Side-chain swaps in an antibody Fv against a DUF559 protein

A tyrosine stands out on one helix of the target, a DUF559 domain-containing protein from Pasteurellaceae, with acidic and hydrophobic side chains for neighbours. We follow variants of an antibody Fv at this site. All structures and binding outcomes here are computed predictions, and none comes from an assay.

Target: MRNQNKQLAQYATELRRNMTDAEYALWYHLRNKNFCGIRFNRQVIIGRYIVDFCCRRLKLIIELDGIQHIEQARYDLERTKYLNNKGYKVIRFWNDEVLTKIDNVLEEIYIEIEQLSPLSLRQLPP

Starting Fv: VH: QVQLVQSGAEVKKPGASVKVSCKASGYRFIAYFIHWVRQAPGQGLEWMGYIWPRLGETKYNEKFKGKATMTSDTSASTAYMELSSLRSDDTAVYYCARKLRGKSYFAYWGQGTTVTVSS VL: DIVMTQSPSTLSASVGDRVTITCKASQSIGSDLAWYQQKPGKAPKLLISDANKLQSGVPSRFSGSGSGTEFTLTISSLQPDDFATYFCQQYYNSSPTFGQGTKLEIK

Backbone model:
């Protein structure tokens, strides 16, 4: 248990240092509260998983997916169920969507934020 | 039901400016981008850009930078597009449009605003 | 910019005809293509998304096909209500572009 937590923390640190092109493209818009004044963090540990982007206040997780195979689909379903049971909403985008259609990705993220907490966007701390 | 209702036709002289409005209803105005699309007489459609009403952030097609200025008034659920230094080749119908949720194509259109620029 | 080229520019046809309109993209856009119908003085109306997905309320005589760089809109049996101008639109990237239009006229 303790050794798994240290390994997970080290792995999360390595992931933060080695962003994919799609992660970099989305992070550019999310970092430093640039998106609606909302704080997102990258490579966040939630239980036994490391998630790509997370807003803890809204309990919103954003995951970027590469080319998926049938084997990865089962893992993603179990991962999503686990995160949902922790109270998080999980939304997913293909890497290609982020790289070619970033504006649409941002609009969908904003729509999800509005659905999760409409008042929080009007009352976000400075 | 989503509706986009635009301001009426405008006739302007070269050098003037015009501000077209697009009043939205039937959905949460600040949640969606408002796009602007131009159609010159007898021509196809050209995407001009969008405004994100919540933050006032805009993206312009390079062709229209310096010509068009997009703004919004969230309290009135209304988007605006101002065209400056009008020329005769700015004569067109201007549409506001919104995408279908989660999609990249335009499902909702305003009725169009005809702007005529003549001497 | 991704250039969308439609052919023909004008098409004359009679009620009951099968008509085909072609849209070519200057680069591969996968299936990121929509078709719109526009009648005089009206805003465009979405007919087909994702190259071949018919929108709700659109008659089944409309169909779309293609992927990559070449796309086709087909009307299997032309009706009087179908005389209009048709546009394709790519949404492969964040800078959408439209074809120049195909005007479908009564013969």
């Amino acid at each position: 248990m303790r050794n798994q937590n240290k390994q997970l923390a080290q792995y999360a640190t390595e992931l933060r240092r080695n962003m994919t092109d799609a992660e970099y493209a989305l992070w550019y818009h999310l970092r430093n509260k640039n998106f609606c004044g909302i704080r997102f963090n990258r490579q966040v540990i939630i239980g036994r998983y490391i998630v790509d982007f997370c807003c803890r206040r809204l309990k919103l997780i954003i995951e970027l997916d590469g080319i998926q195979h049938i084997e990865q689909a089962r893992y993603d379903l179990e991962r999503t169920k686990y995160l949902n049971n922790k109270g998080y909403k999980v939304i997913r985008f293909w890497n290609d969507e982020v790289l070619t259609k970033i504006d649409n990705v941002l609009e969908e993220i904003y729509i999800e934020i509005e659905q999760l907490s409409p008042l929080s966007l009007r009352q976000l701390p400075p | 039901q989503v509706q986009l209702v635009q301001s009426g036709a405008e006739v302007k002289k070269p050098g003037a400016s015009v501000k077209v409005s697009c009043k939205a209803s039937g959905y949460r105005f600040i949640a969606y981008f408002i796009h602007w699309v131009r159609q010159a007489p007898g021509q196809g459609l050209e995407w001009m850009g969008y405004i994100w009403p919540r933050l006032g952030e805009t993206k312009y097609n390079e062709k229209f930078k310096g010509k068009a200025t997009m703004t919004s008034d969230t309290s009135a659920s209304t988007a605006y597009m101002e065209l400056s230094s009008l020329r005769s080749d700015d004569t067109a119908v201007y549409y506001c449009a919104r995408k279908l949720r989660g999609k990249s194509y335009f499902a909702y259109w305003g009725q169009g605003t005809t702007v005529t620029v003549s001497s | 910019d991704i250039v969308m080229t439609q052919s023909p520019s004008t098409l004359s046809a009679s009620v009951g005809d099968r008509v085909t309109i072609t849209c070519k993209a200057s680069q591969s856009i996968g299936s990121d293509l929509a078709w719109y119908q526009q009648k005089p003085g009206k805003a465009p109306k979405l007919l087909i998304s994702d190259a071949n997905k018919l929108q709700s309320g659109v008659p089944s005589r409309f169909s779309g096909s293609g992927s990559g760089t070449e796309f086709t809109l087909t009307i299997s049996s032309l009706q009087p209500d179908d005389f209009a101008t048709y546009f394709c639109q790519q949404y492969y990237n964040s800078s959408p572009t439209f074809g120049q239009g195909t005007k479908l006229e009564i013969k």

HC and LC mark the binder's heavy and light chains, each numbered sequentially rather than by an antibody scheme. Every trial is made on, and compared with, the baseline, meaning the best design so far.

Trial 1 is HC I30Y/Y32P, in CDR-H1. HC Ile30 grazes target Tyr110 and Glu114, while HC Tyr32 rests against target Ile111. The variant is predicted to behave as a compromised binder. It has no reliable pose, so we can only infer a cause: proline removes an aromatic ring and constrains the backbone, though the bulkier residue at position 30 may also matter.

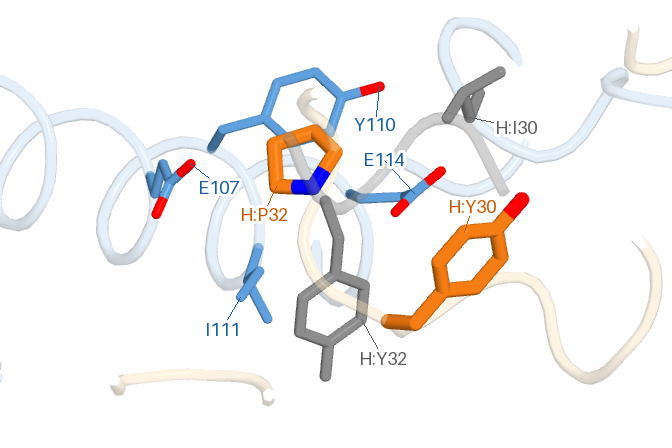
HC I30Y/Y32P beside target Glu107, Tyr110, Ile111 and Glu114, with old side chains gray, new ones orange and target residues blue. Each close-up shows one of several predicted models, with close polar atoms joined by dashes; some don't hold up in repeat predictions, and the text doesn't count them.

Trial 2 is LC D32Q, at a CDR-L1 aspartate that forms a salt bridge with target Lys101. If we introduce it, we can expect looser binding. The glutamine's contacts are uncertain. It can still hydrogen-bond, but it lacks the negative charge that probably suits the lysine.

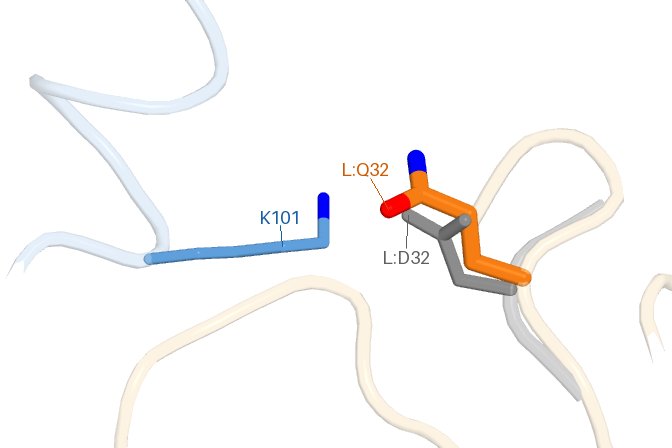
LC D32Q laid onto the baseline pose, near target Lys101.

Trial 3 is HC Y50H, in CDR-H2, where the tyrosine lies against target Asp103 and hydrogen-bonds to it. With histidine introduced, predicted affinity falls. No dependable structure emerges, but the shorter, more polar side chain plausibly fills this space less well.

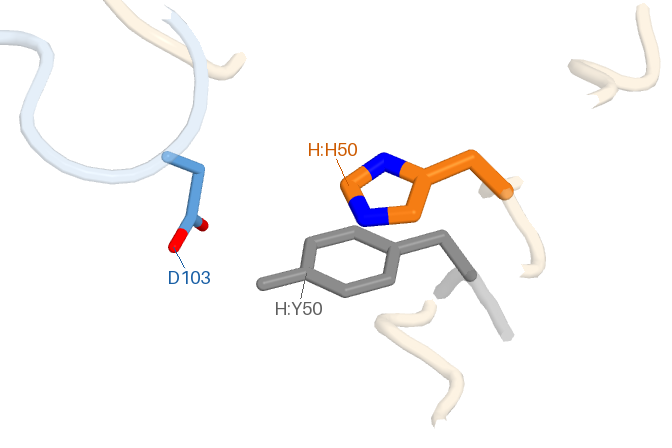
HC Y50H beside target Asp103.

Trial 4, LC D32W, returns to the partner of target Lys101. The mutant is expected to bind less avidly than the baseline, and its pose is unresolved. Glutamine and tryptophan differ greatly in size and shape, so the missing charge is the simplest explanation for both.

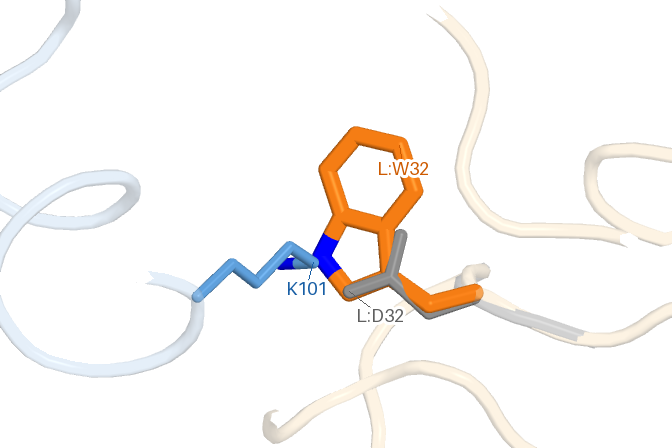
LC D32W laid onto the baseline pose, with target Lys101.

Trial 5 combines HC F33N with LC Y91E. HC Phe33 covers target Asp103 and Glu107, and its backbone hydrogen-bonds to the latter; LC Tyr91, in CDR-L3, only brushes target Lys101. This variant is modelled as a poorer binder and cannot be placed with confidence. Losing the phenylalanine's broad face is a likely cost, but the swaps cannot be separated.

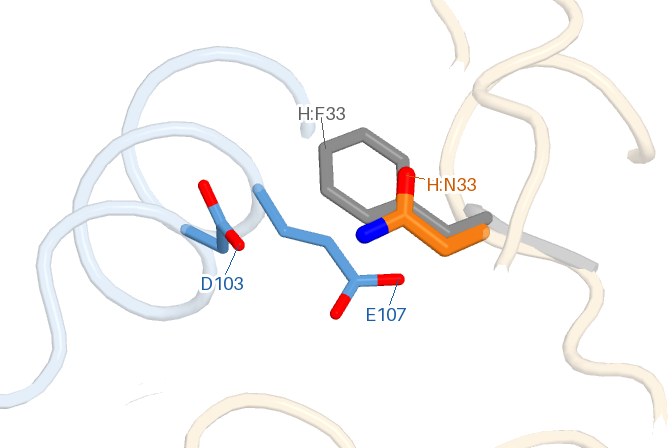
HC F33N laid onto the baseline pose, near target Asp103 and Glu107.

Trial 6 is HC K99I, at a CDR-H3 lysine that hydrogen-bonds to target Asn104. If we make this swap, the prediction is looser binding, so the starting design remains the baseline. The new geometry is unclear, but isoleucine's side chain offers neither a hydrogen bond nor a positive charge, a probable disadvantage on this acidic helix.

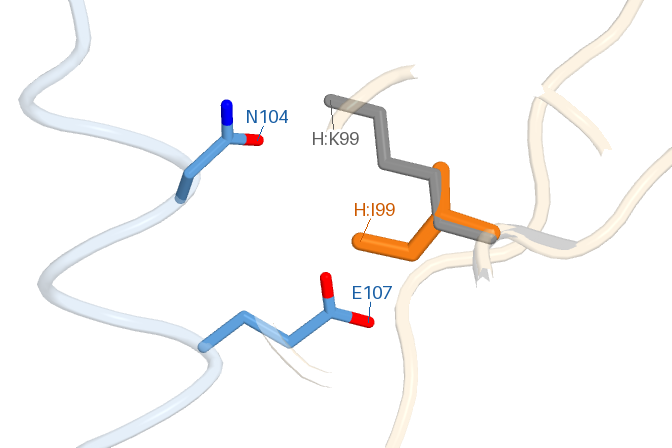
HC K99I laid onto the baseline pose, near target Asn104 and Glu107.

Trial 7 is LC N93G, in CDR-L3, where the asparagine sits against target Thr100. With glycine introduced, computed affinity rises, and the swap joins the baseline. Glycine only skims target Thr100 and Lys101, but HC Ile30, Tyr32 and Phe33 gain packing against target Tyr110, Glu107 and Leu106, respectively. Meanwhile, HC Tyr50 and Lys59 lose their polar links to target Asp103, and HC Arg54 loses its hydrogen bond to the backbone of target Leu121. Perhaps a more flexible loop lets the Fv settle differently, with the new packing outweighing those bonds.

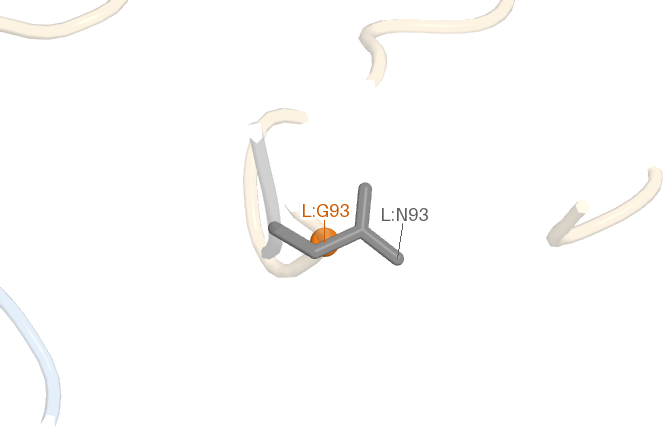
LC N93G, with the old binder laid onto the new pose and no target residue close enough to draw.

Trial 8 pairs HC R101N with LC S94F. HC Arg101, in CDR-H3, forms a salt bridge with target Glu108 and leans on target Ile111; LC Ser94 touches target Thr100. The mutant is predicted to bind far less avidly than the baseline. Both new residues keep the packing, but the salt bridge disappears, and HC Trp52 and Arg54 lose contact with target Tyr110. The lost charge is a reasonable suspect, although the added phenylalanine could also disturb the fit.

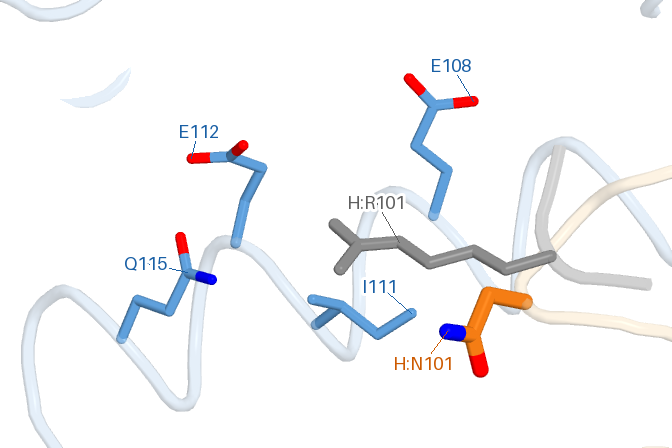
HC R101N among target Glu108, Ile111, Glu112 and Gln115.

Trial 9 combines HC E57L with LC S95P. HC Glu57, in CDR-H2, hydrogen-bonds to target His29, while LC Ser95 has no lasting target contact. The variant is predicted to behave as an improved binder, and both swaps are carried forward. Leucine now lies against the same histidine, and proline makes no regular contact. The gain could come from nonpolar packing, a stiffer CDR-L3, or both.

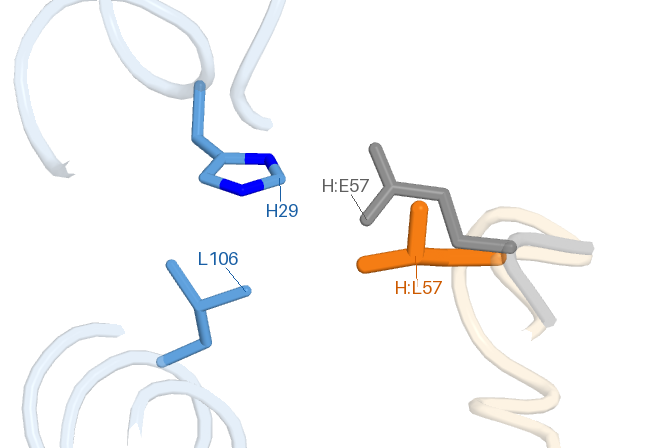
HC E57L near target His29 and Leu106.

Trial 10 is HC A31V/R101N. HC Ala31 sits against target Tyr110, and HC Arg101 still engages target Glu108 and Ile111. If we introduce the pair, we can expect much looser binding. There is no trustworthy pose to inspect. Both variants containing HC R101N suffer large predicted losses, which implicates the arginine, though valine may also crowd the target tyrosine.

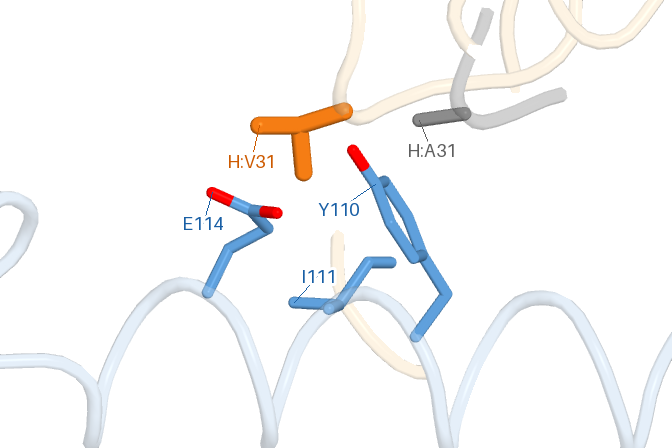
HC A31V near target Tyr110, Ile111 and Glu114.

Trial 11 is HC W52F/R54V, in CDR-H2. Both old residues touch target Tyr110, with the tryptophan also meeting target Phe35 and the arginine target Cys36. With these swaps introduced, predicted affinity rises, and both enter the baseline. HC Phe52 nestles against target Phe35, Leu106 and Glu107, HC Val54 keeps the tyrosine contact, and HC Leu55 now reaches target Phe35. Smaller nonpolar side chains may seat the loop better on this largely hydrophobic patch, though neither swap can be credited alone.

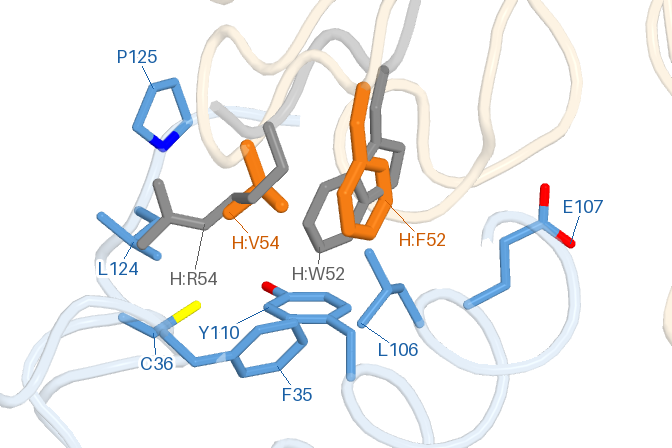
HC W52F/R54V with target residues including Phe35, Cys36, Leu106, Glu107 and Tyr110.

Trial 12 pairs HC F52L with LC S31N. HC Phe52 touches target Phe35, Leu106 and Glu107, whereas LC Ser31 has no consistent partner. The mutant is expected to bind less avidly than the baseline. Neither new residue holds a target contact, although LC Asp32 regains a salt bridge with target Lys101 that is absent from the baseline. Leucine is hydrophobic, but it probably lacks the ring's reach and flat surface.

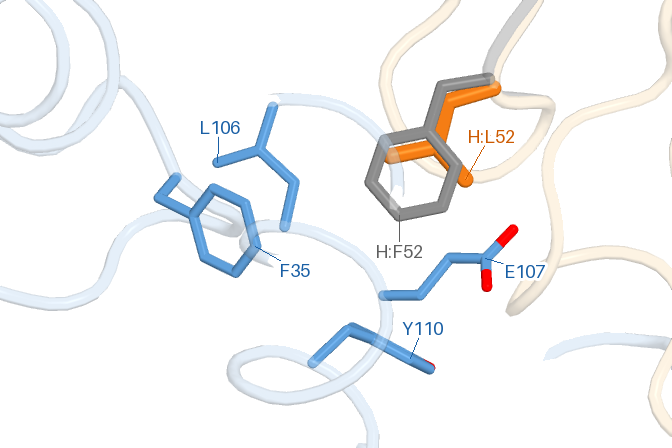
HC F52L near target Phe35, Leu106, Glu107 and Tyr110.

Trial 13 is LC Y92V, at a CDR-L3 tyrosine that now only grazes target Thr100 and Lys101. The variant is modelled as roughly equivalent to the baseline and is not kept. Valine makes the same glancing contacts, suggesting that this ring contributes little.

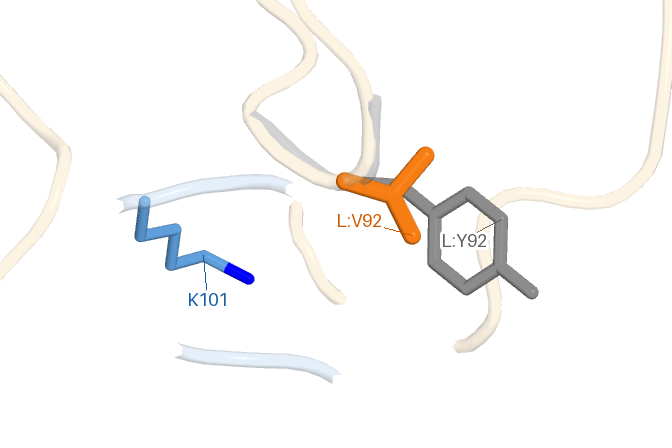
LC Y92V near target Lys101.

Trial 14 is HC Y32N/F52Y. HC Tyr32 lies across target Glu107 and Ile111, and HC Phe52 meets target Phe35, Leu106 and Glu107. If we make both swaps, the prediction is much looser binding. The asparagine has no stable contact, and HC Tyr52 retains only target Glu107. Neighbouring CDR-H1 residues lose packing too, and new polar contacts elsewhere do not compensate. The added hydroxyl may suit the hydrophobic patch poorly, but losing the ring at position 32 could matter as much.

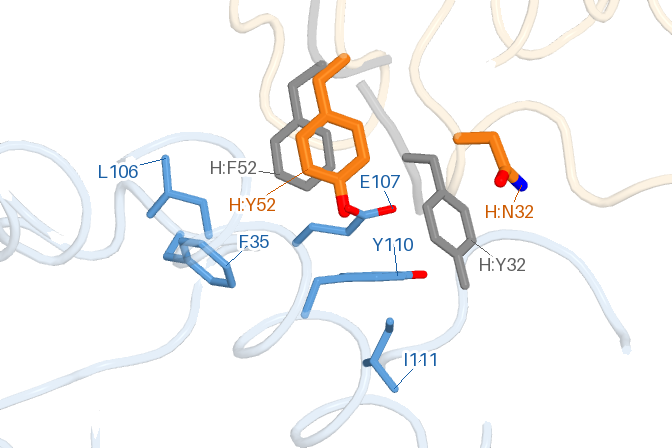
HC Y32N/F52Y with target Phe35, Leu106, Glu107, Tyr110 and Ile111.

Trial 15 is HC F52M/V54D, replacing the ring beside target Phe35, Leu106 and Glu107 and the valine on target Tyr110. With the pair introduced, computed affinity falls sharply. The pose shifts: methionine touches target Phe35 and Tyr110, while aspartate makes hydrogen bonds around target Ser120, Leu121 and Arg122 but sits near the like charge of target Glu114. HC Ile30 and Ala31 lose their packing against target Tyr110. Repulsion and disrupted packing plausibly outweigh the new bonds.

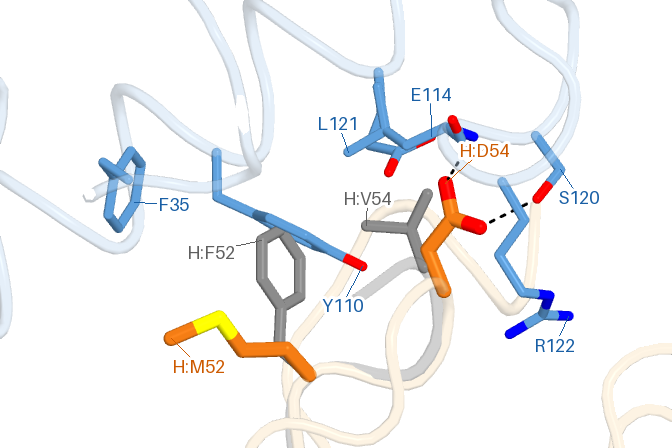
HC F52M/V54D, with the old binder laid onto the new pose, near target Phe35, Tyr110, Glu114, Ser120, Leu121 and Arg122.

The best design overall is that of trial 11, carrying HC W52F/R54V/E57L and LC N93G/S95P. It is predicted to bind far better than the start, with a confidently modelled interface.

Final Fv: VH: QVQLVQSGAEVKKPGASVKVSCKASGYRFIAYFIHWVRQAPGQGLEWMGYIFPVLGLTKYNEKFKGKATMTSDTSASTAYMELSSLRSDDTAVYYCARKLRGKSYFAYWGQGTTVTVSS VL: DIVMTQSPSTLSASVGDRVTITCKASQSIGSDLAWYQQKPGKAPKLLISDANKLQSGVPSRFSGSGSGTEFTLTISSLQPDDFATYFCQQYYGSPPTFGQGTKLEIK

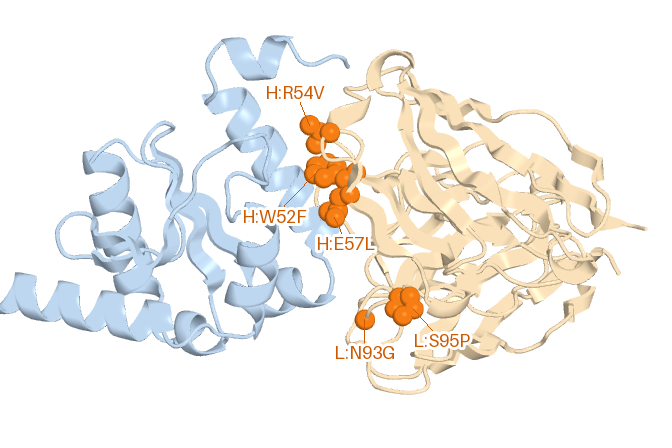
The whole final complex, with the target pale blue, the binder pale orange and side chains that differ from the start as orange spheres.

The predictions favor a binder that lays nonpolar side chains across target Phe35, Leu106, Tyr110 and Ile111. That means aromatic rings at HC 32 and 33, phenylalanine at HC 52, and aliphatic residues at HC 30, 31, 54 and 55, with leucine at HC 57 against target His29. Around this patch they favor complementary polar groups: HC Tyr50 and Lys99 at target Asp103, where the lysine forms a salt bridge in the final model, and HC Arg101 at target Glu108. Aspartate is preferred at LC 32, although its bridge to target Lys101 comes and goes. In CDR-L3, glycine is favored at LC 93, proline is at least tolerated at LC 95, and LC 92 accepts valine.

Many of these preferences rest on paired swaps and remain tentative. Within that limit, the predictions argue against stripping the heavy chain's contacting rings, removing its positive charges opposite the acidic helix, placing an acid near target Glu114, or trading close packing for extra hydrogen bonds.